The target in this section was the bacterial auxin-binding protein, and the binder was a nanobody; residues are numbered sequentially along each chain as shown.

Target sequence: MRTLRTALAAVTSGALLTGCMLFARPPKDLDYSRTRASEGGRYRATIHPQGDTIPQGKLQRWTLHVETAAGAPVDSAAITVDVGMPQHGHGLPTKPRVTRALGHGDYLVEGMKFNMGGWWVVTFRVHADAGTDSVVFNLKL

Starting nanobody sequence, the first parent: QVQLQESGGGLVQAGGSLRLSCAVSGITVSSSIMYWYRQAPGKQRELVAIISRGGKPFYADSAKGRFTISRDNTKNTVYLQMDNLKPEDTAVYYCNAERRGSDYWGQGTQVTVSS

Nothing here was measured at the bench: the structures were computed, and each effect was called from how a structure prediction model scored the interface.

The first round introduced the substitution phenylalanine 58 to aspartate in CDR2. In the parent, the phenylalanine ring lay against Arg100 and Leu102 of the target. The change is predicted to be strongly deleterious, and the parent was retained. No dependable contacts could be read for the aspartate. A small, charged side chain probably could not replace the apolar surface of the ring, even with a target arginine nearby.

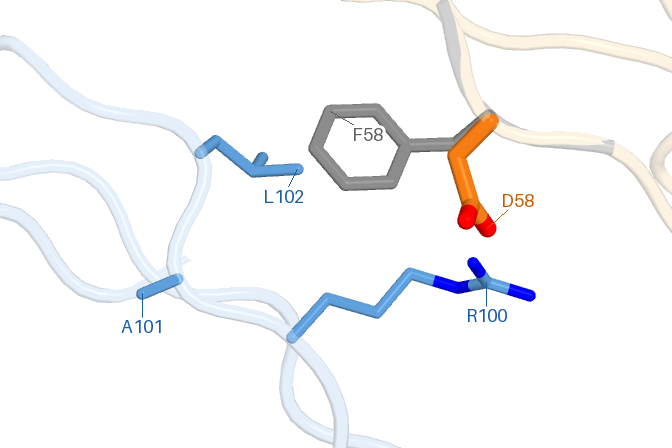
Close-up of phenylalanine 58 to aspartate, with the old side chain in gray, the new one in orange and target residues Arg100, Ala101 and Leu102 in blue; the variant is laid onto the parent's pose. Only one of the repeated predictions is pictured each time, with dashes for its possible hydrogen bonds; the text follows the consensus of the predictions, so the two can differ.

The second round combined three substitutions: isoleucine 33 to phenylalanine in CDR1, and phenylalanine 58 to leucine and tyrosine 59 to phenylalanine in CDR2. In the parent, Ile33 sat against the target's Asp106, Phe58 covered Arg100 and Leu102, and the backbone of Tyr59 hydrogen-bonded to Arg100. Predicted binding was greatly reduced, so the parent stood. The model gave no reliable placement for any of the three new residues, and the loss cannot be assigned to one of them. Leucine does offer less surface than phenylalanine, which may have contributed.

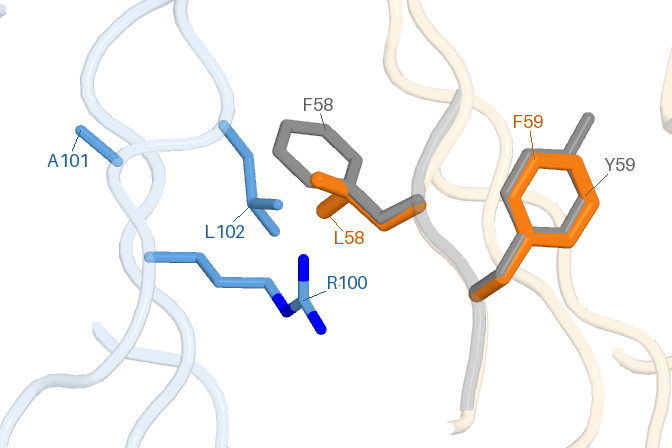
Close-up of phenylalanine 58 to leucine and tyrosine 59 to phenylalanine near target residues Arg100, Ala101 and Leu102, with the variant laid onto the parent's pose.

In the third round, tyrosine 35 in CDR1 was changed to aspartate. The tyrosine had both stacked against the target's Arg61 and hydrogen-bonded to it. The calculation strongly disfavored the substitution, and the parent was unchanged. No trustworthy interface was returned for Asp35. Opposite charge alone was apparently not enough to make up for the lost aromatic bulk.

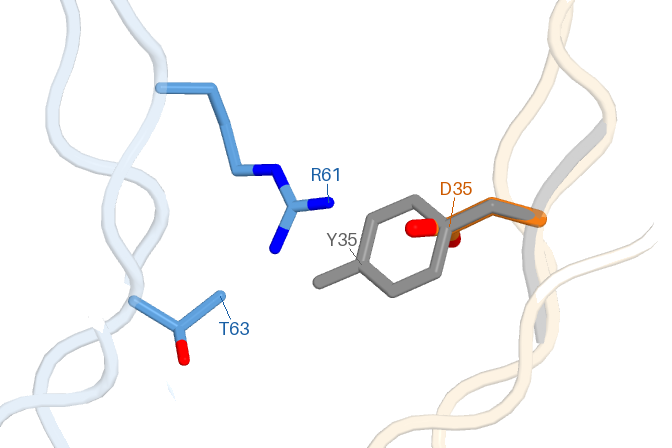
Close-up of tyrosine 35 to aspartate beside target residues Arg61 and Thr63, with the variant laid onto the parent's pose.

The fourth round replaced glutamate 98 in CDR3 with serine. Glu98 was a busy residue in the parent, hydrogen-bonding to and touching His48 and Thr63 of the target while forming a salt bridge with Arg61. A plain loss was predicted, and the parent was kept. The contacts of Ser98 could not be assigned with confidence. Serine is shorter and uncharged, so it could not have preserved the salt bridge.

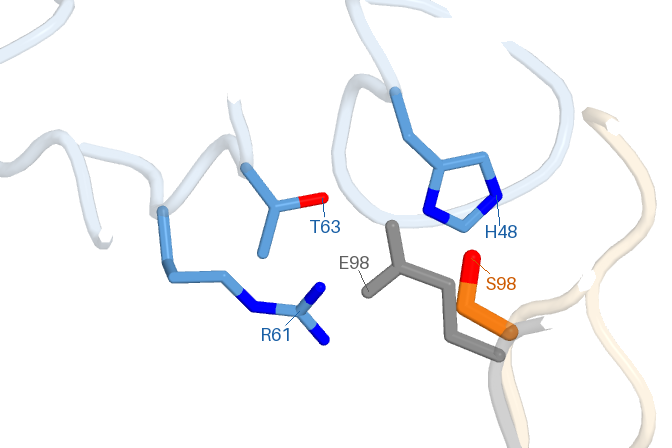
Close-up of glutamate 98 to serine near target residues His48, Arg61 and Thr63, with the variant laid onto the parent's pose.

In the fifth round, arginine 53 in CDR2 became glutamate. The arginine had paired with the target's Asp106 in a salt bridge, hydrogen-bonded to the backbone of His104 and lain against that histidine. Predicted binding was greatly reduced, and the parent remained in place. The new side chain had no confident placement. The likeliest reason is charge reversal, which sets an acid near the acidic Asp106.

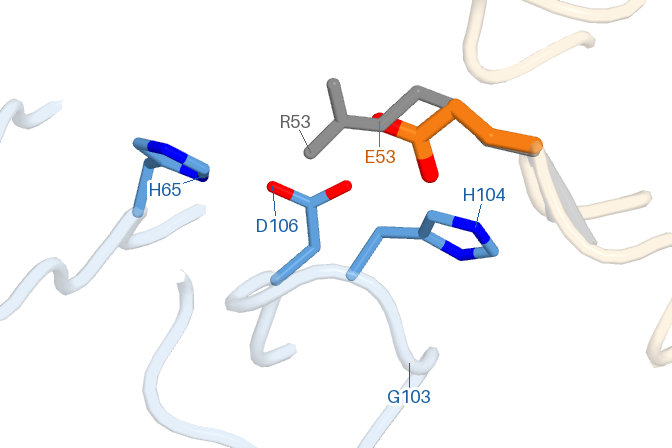
Close-up of arginine 53 to glutamate near target residues His65, Gly103, His104 and Asp106, with the variant laid onto the parent's pose.

The sixth round changed glycine 54, also in CDR2, to proline. The glycine had made only marginal contact with the target's His104. The substitution is predicted to be beneficial, by a plain margin, and the proline variant became the new parent. Pro54 rested on Gly103 and His104, and elsewhere the binder's Asp103 gained a salt bridge with the target's Arg61. Some contacts disappeared: Tyr37 with Gln50, Gln44 with Lys58, and the packing of Arg53 on His104. The added apolar surface at position 54 may account for part of the gain.

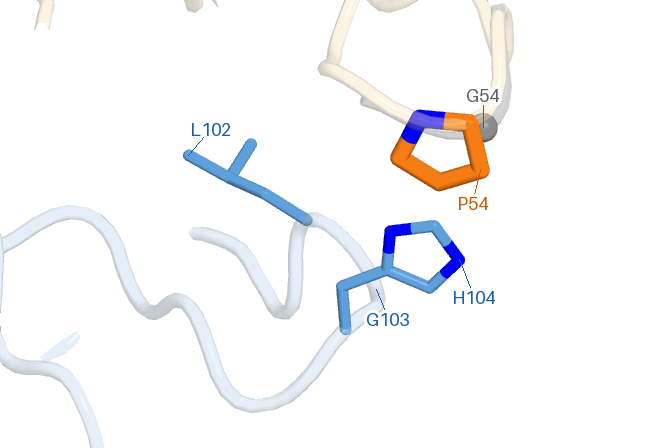
Close-up of glycine 54 to proline beside target residues Leu102, Gly103 and His104.

With Pro54 in the parent, the seventh round returned to tyrosine 35, this time changing it to alanine. The tyrosine still hydrogen-bonded to and stacked on the target's Arg61. A large loss was predicted, and the Pro54 parent was carried forward. Ala35 had no contacts that could be trusted. Alanine has neither the ring nor the hydroxyl of tyrosine, which probably left this part of the interface poorly filled.

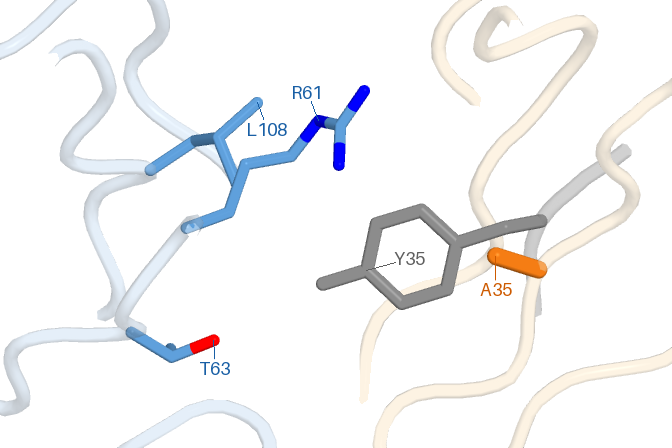
Close-up of tyrosine 35 to alanine near target residues Arg61, Thr63 and Leu108.

The eighth round substituted threonine for glycine 101 in CDR3, where the glycine's backbone hydrogen-bonded to the target's His48. The calculation disfavored this heavily, leaving the parent as it was. No confident interface was obtained for Thr101. The added side chain may have interfered with the close backbone approach that glycine allows.

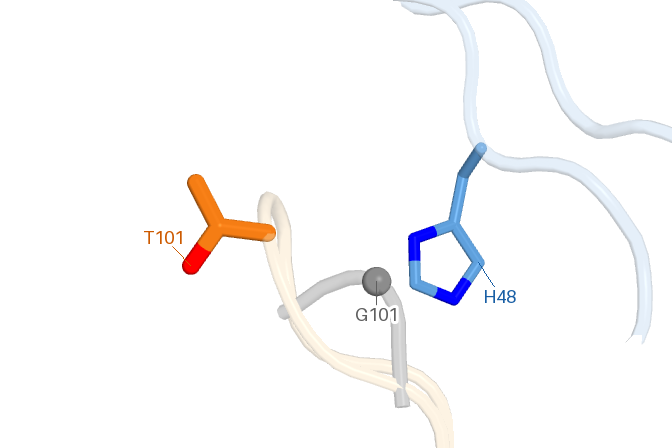
Close-up of glycine 101 to threonine beside target residue His48.

Three substitutions were made together in the ninth round: isoleucine 33 to methionine in CDR1, and lysine 56 to arginine and proline 57 to isoleucine in CDR2. Ile33 had touched the target's Leu102 and Asp106, whereas Lys56 and Pro57 had no lasting target contact. A large predicted gain followed, and the triple variant became the parent. The nanobody shifted on the target. Met33 now lay against Thr63 and Asp106; Arg56 hydrogen-bonded to the backbone of Ala101 and covered Leu102; Ile57 only grazed Arg100. Tyr35 exchanged its contacts with Arg61 for hydrogen bonds to His48 and Thr63 and packing on His48, while Arg53 lost its hydrogen bond to the backbone of His104. The longer reach of Arg56 is one plausible contributor, but the three effects were not separated.

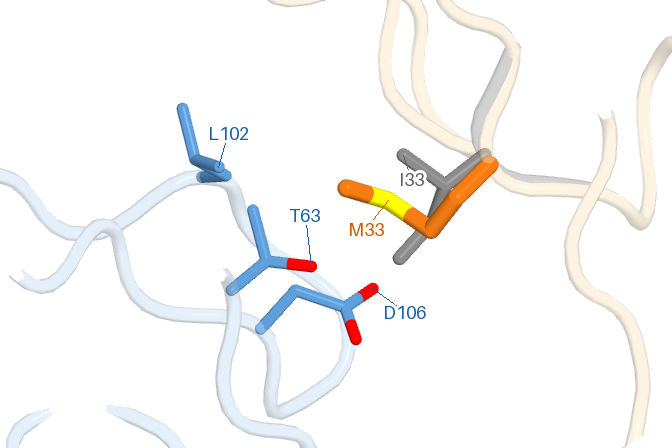
Close-up of isoleucine 33 to methionine near target residues Thr63, Leu102 and Asp106, with the old binder laid onto the new pose.

In the tenth round, phenylalanine 58 was changed to glutamine. In the shifted parent, the ring covered Arg61, Arg100 and Leu108 of the target. Predicted binding fell sharply, and the parent was kept. Gln58 could not be placed reliably. Its polar side chain was probably a poor substitute for a broad apolar ring.

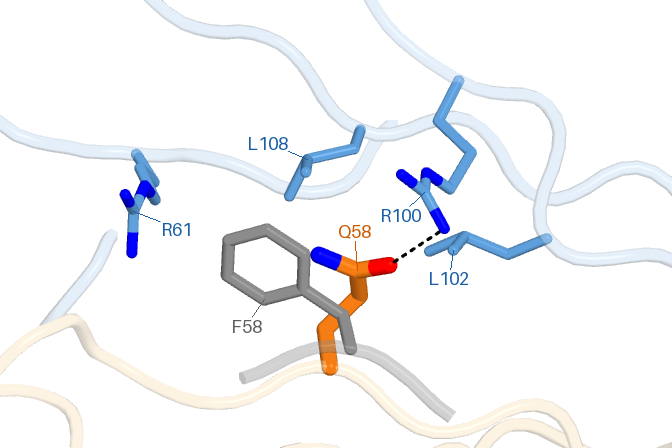
Close-up of phenylalanine 58 to glutamine near target residues Arg61, Arg100, Leu102 and Leu108.

The eleventh round combined three CDR2 substitutions: proline 54 to glycine, arginine 56 to lysine and phenylalanine 58 to histidine. The old residues had contacted, respectively, Gly103 and His104; Ala101 and Leu102; and Arg61, Arg100 and Leu108 of the target. Together the changes are predicted to be plainly deleterious, and the parent stood. Gly54 made only slight contact with His104, Lys56 kept Leu102 but not the hydrogen bond to Ala101, and His58 kept only Leu108. Binder residues Ser52 and Trp105 also lost their packing on Leu102 and Gln50. The overall loss of contact fits the result, though no single substitution can be blamed.

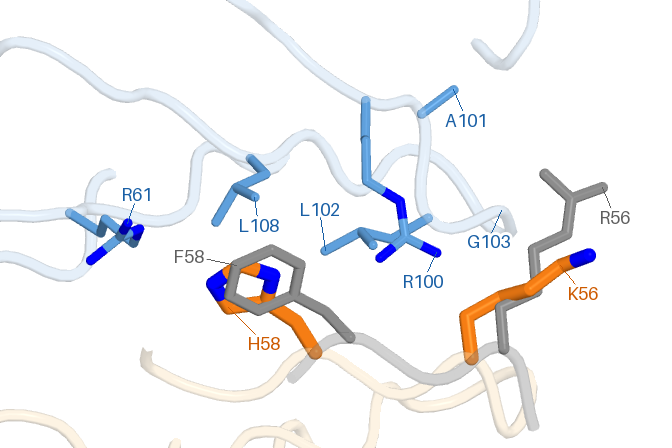
Close-up of phenylalanine 58 to histidine and arginine 56 to lysine near target residues Arg61, Arg100, Ala101, Leu102, Gly103 and Leu108.

The twelfth round changed glycine 101 to asparagine. In this parent the glycine was only lightly in touch with the target's Thr35 and Thr46. The substitution was strongly disfavored by the calculation, so the parent did not change. Yet Asn101 hydrogen-bonded to and packed on Thr35, and the binder's Asp103 no longer sat close to the like-charged Asp52 of the target. These contacts do not explain the loss.

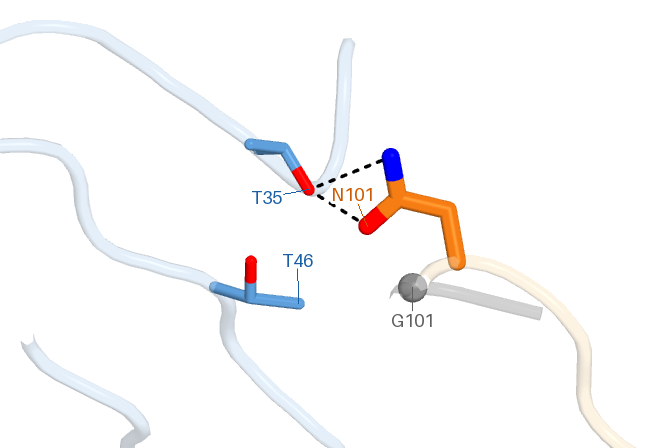
Close-up of glycine 101 to asparagine beside target residues Thr35 and Thr46.

In the thirteenth round, arginine 56 was replaced by tryptophan. The arginine had hydrogen-bonded to the backbone of the target's Ala101 and lain along Leu102. A large loss was predicted, and Arg56 stayed in the parent. No dependable contacts emerged for Trp56. The bulky ring lacks arginine's charge and much of its hydrogen-bonding capacity, which may explain the loss.

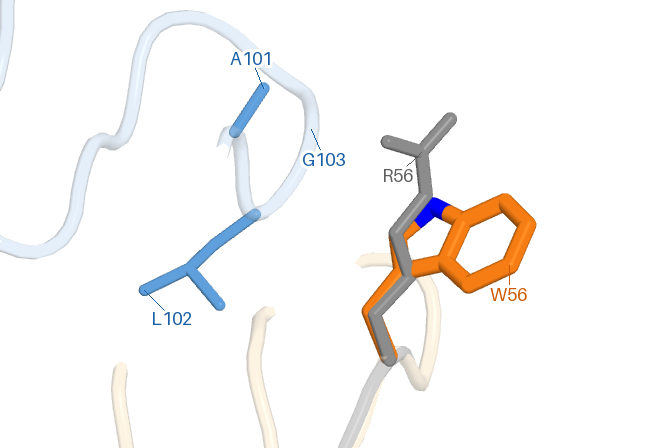
Close-up of arginine 56 to tryptophan near target residues Ala101, Leu102 and Gly103, with the variant laid onto the parent's pose.

The fourteenth round changed proline 54 to alanine; the proline had rested on Gly103 and His104 of the target. Predicted binding was plainly improved, and the alanine variant became the parent. Ala54 touched the same two residues, so the listed contacts do not show where the gain came from.

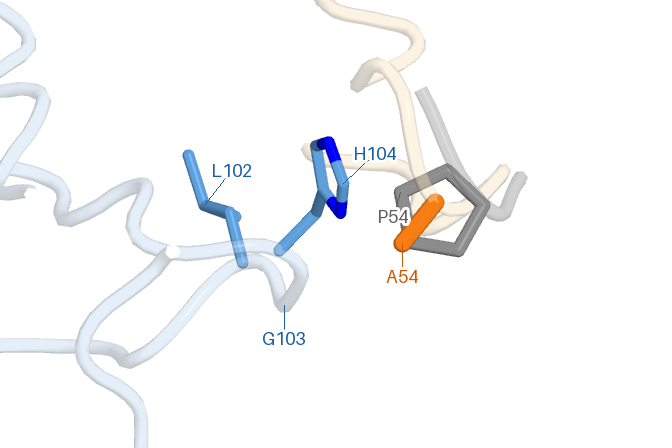
Close-up of proline 54 to alanine beside target residues Leu102, Gly103 and His104.

The fifteenth round, now with Ala54 in the parent, changed phenylalanine 58 to lysine. The ring still covered the target's Arg61, Arg100 and Leu108. The result was a large predicted loss, and the parent was retained. Lys58 had no confident placement. A positive charge beside two target arginines is likely to be unfavorable.

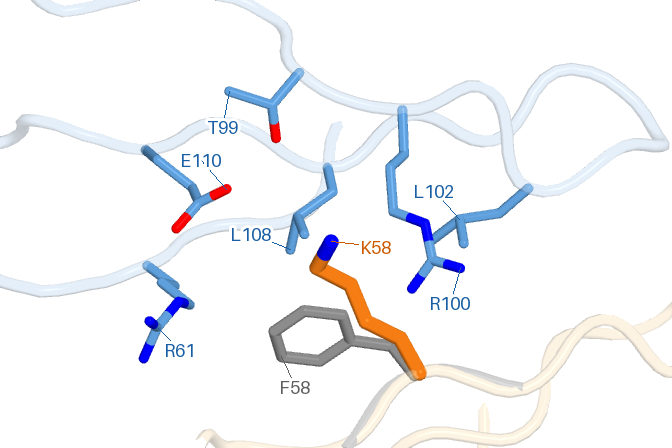
Close-up of phenylalanine 58 to lysine near target residues Arg61, Thr99, Arg100, Leu102, Leu108 and Glu110, with the variant laid onto the parent's pose.

The sixteenth round joined isoleucine 57 to leucine in CDR2 with glutamate 98 to glutamine and aspartate 103 to arginine in CDR3. Ile57 had only brushed the target's Arg100, Glu98 had packed on His48, and Asp103 had hydrogen-bonded to His48. The combination is predicted to be strongly deleterious, and the parent stood. Leu57 behaved like its predecessor, and Gln98 even added a hydrogen bond to His48. Arg103, however, turned to the backbone of Pro49. Tyr35 lost its hydrogen bond to His48, Tyr37 its packing on His48, and Trp105 its contact with Gly51. This weakening around His48 may underlie the result, but the substitutions were not tested apart.

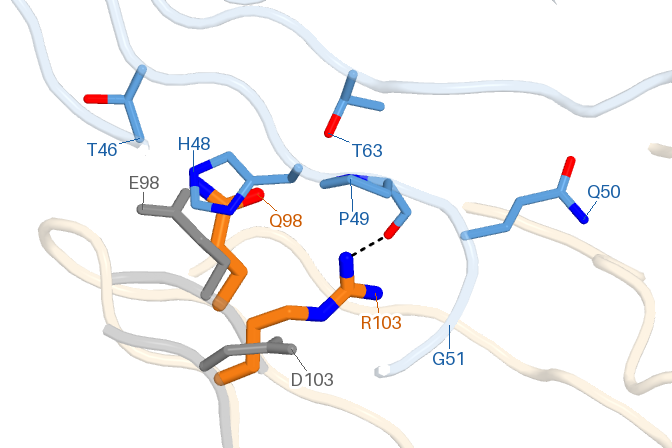
Close-up of aspartate 103 to arginine and glutamate 98 to glutamine near target residues Thr46, His48, Pro49, Gln50, Gly51 and Thr63.

The seventeenth round repeated phenylalanine 58 to glutamine, now in the Ala54 parent, where the phenylalanine packed on the target's Arg61, Arg100 and Leu108. Predicted binding was again reduced, this time plainly rather than greatly, and the parent was kept. Gln58 hydrogen-bonded to Arg100 and retained Leu108, while the binder's Asp61 gained a salt bridge with the target's Arg61. Ser52 lost its packing on Leu102. The new polar contacts apparently did not repay the lost ring surface.

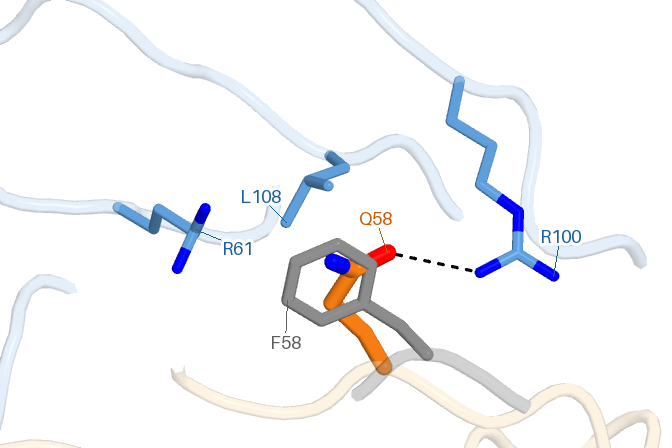
Close-up of phenylalanine 58 to glutamine near target residues Arg61, Arg100 and Leu108.

The eighteenth round placed glutamate at position 50 in CDR2, replacing an isoleucine that lightly touched Thr63 and Leu108 of the target. The calculation strongly disfavored the change, and the parent was unaltered. No reliable interface was found for Glu50. A charged group near Leu108 was probably a poor match for an apolar neighbor.

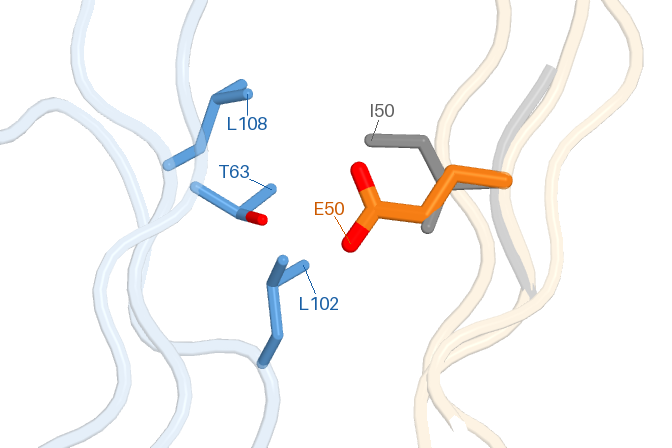
Close-up of isoleucine 50 to glutamate near target residues Thr63, Leu102 and Leu108, with the variant laid onto the parent's pose.

The best design overall was therefore the fourteenth-round variant, which differed from the start by methionine 33, alanine 54, arginine 56 and isoleucine 57. Its predicted binding was far better than that of the starting nanobody, with a confidently modelled interface.

Final nanobody sequence: QVQLQESGGGLVQAGGSLRLSCAVSGITVSSSMMYWYRQAPGKQRELVAIISRAGRIFYADSAKGRFTISRDNTKNTVYLQMDNLKPEDTAVYYCNAERRGSDYWGQGTQVTVSS

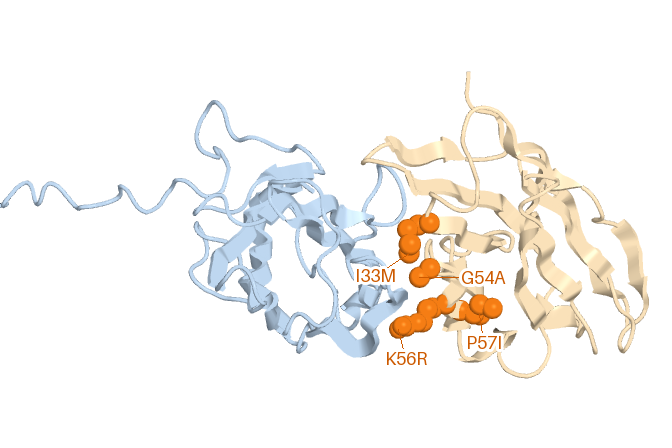
The whole final complex, with the target in pale blue, the binder in pale orange and the side chains that differ from the start as orange spheres.

Taken together, the predictions favor a binder that presents a large aromatic side chain at position 58, against the target's Arg61, Arg100 and Leu108. Aspartate, glutamine and lysine were each disfavored there on their own, and leucine and histidine appeared only in losing combinations. Tyrosine is favored at position 35, where it reaches His48 and Thr63 in the final model; neither aspartate nor alanine replaced it.

Charge matters at position 53, where arginine faces the target's Asp106 and glutamate should be avoided. At position 56, arginine is favored over tryptophan, with its contacts to Ala101 and Leu102 as a likely basis; its advantage over lysine is less certain, because those two were compared only within combinations. Position 54 favors a small apolar residue against Gly103 and His104: proline improved on glycine, and alanine on proline.

Glycine is best left at position 101, since both threonine and asparagine brought large predicted losses, and an apolar residue is preferred to glutamate at position 50. Glutamate 98 is favored over serine, while its comparison with glutamine, like the value of aspartate 103, remains entangled with other changes. Methionine 33 and isoleucine 57 arrived with arginine 56, so their separate contributions are unknown.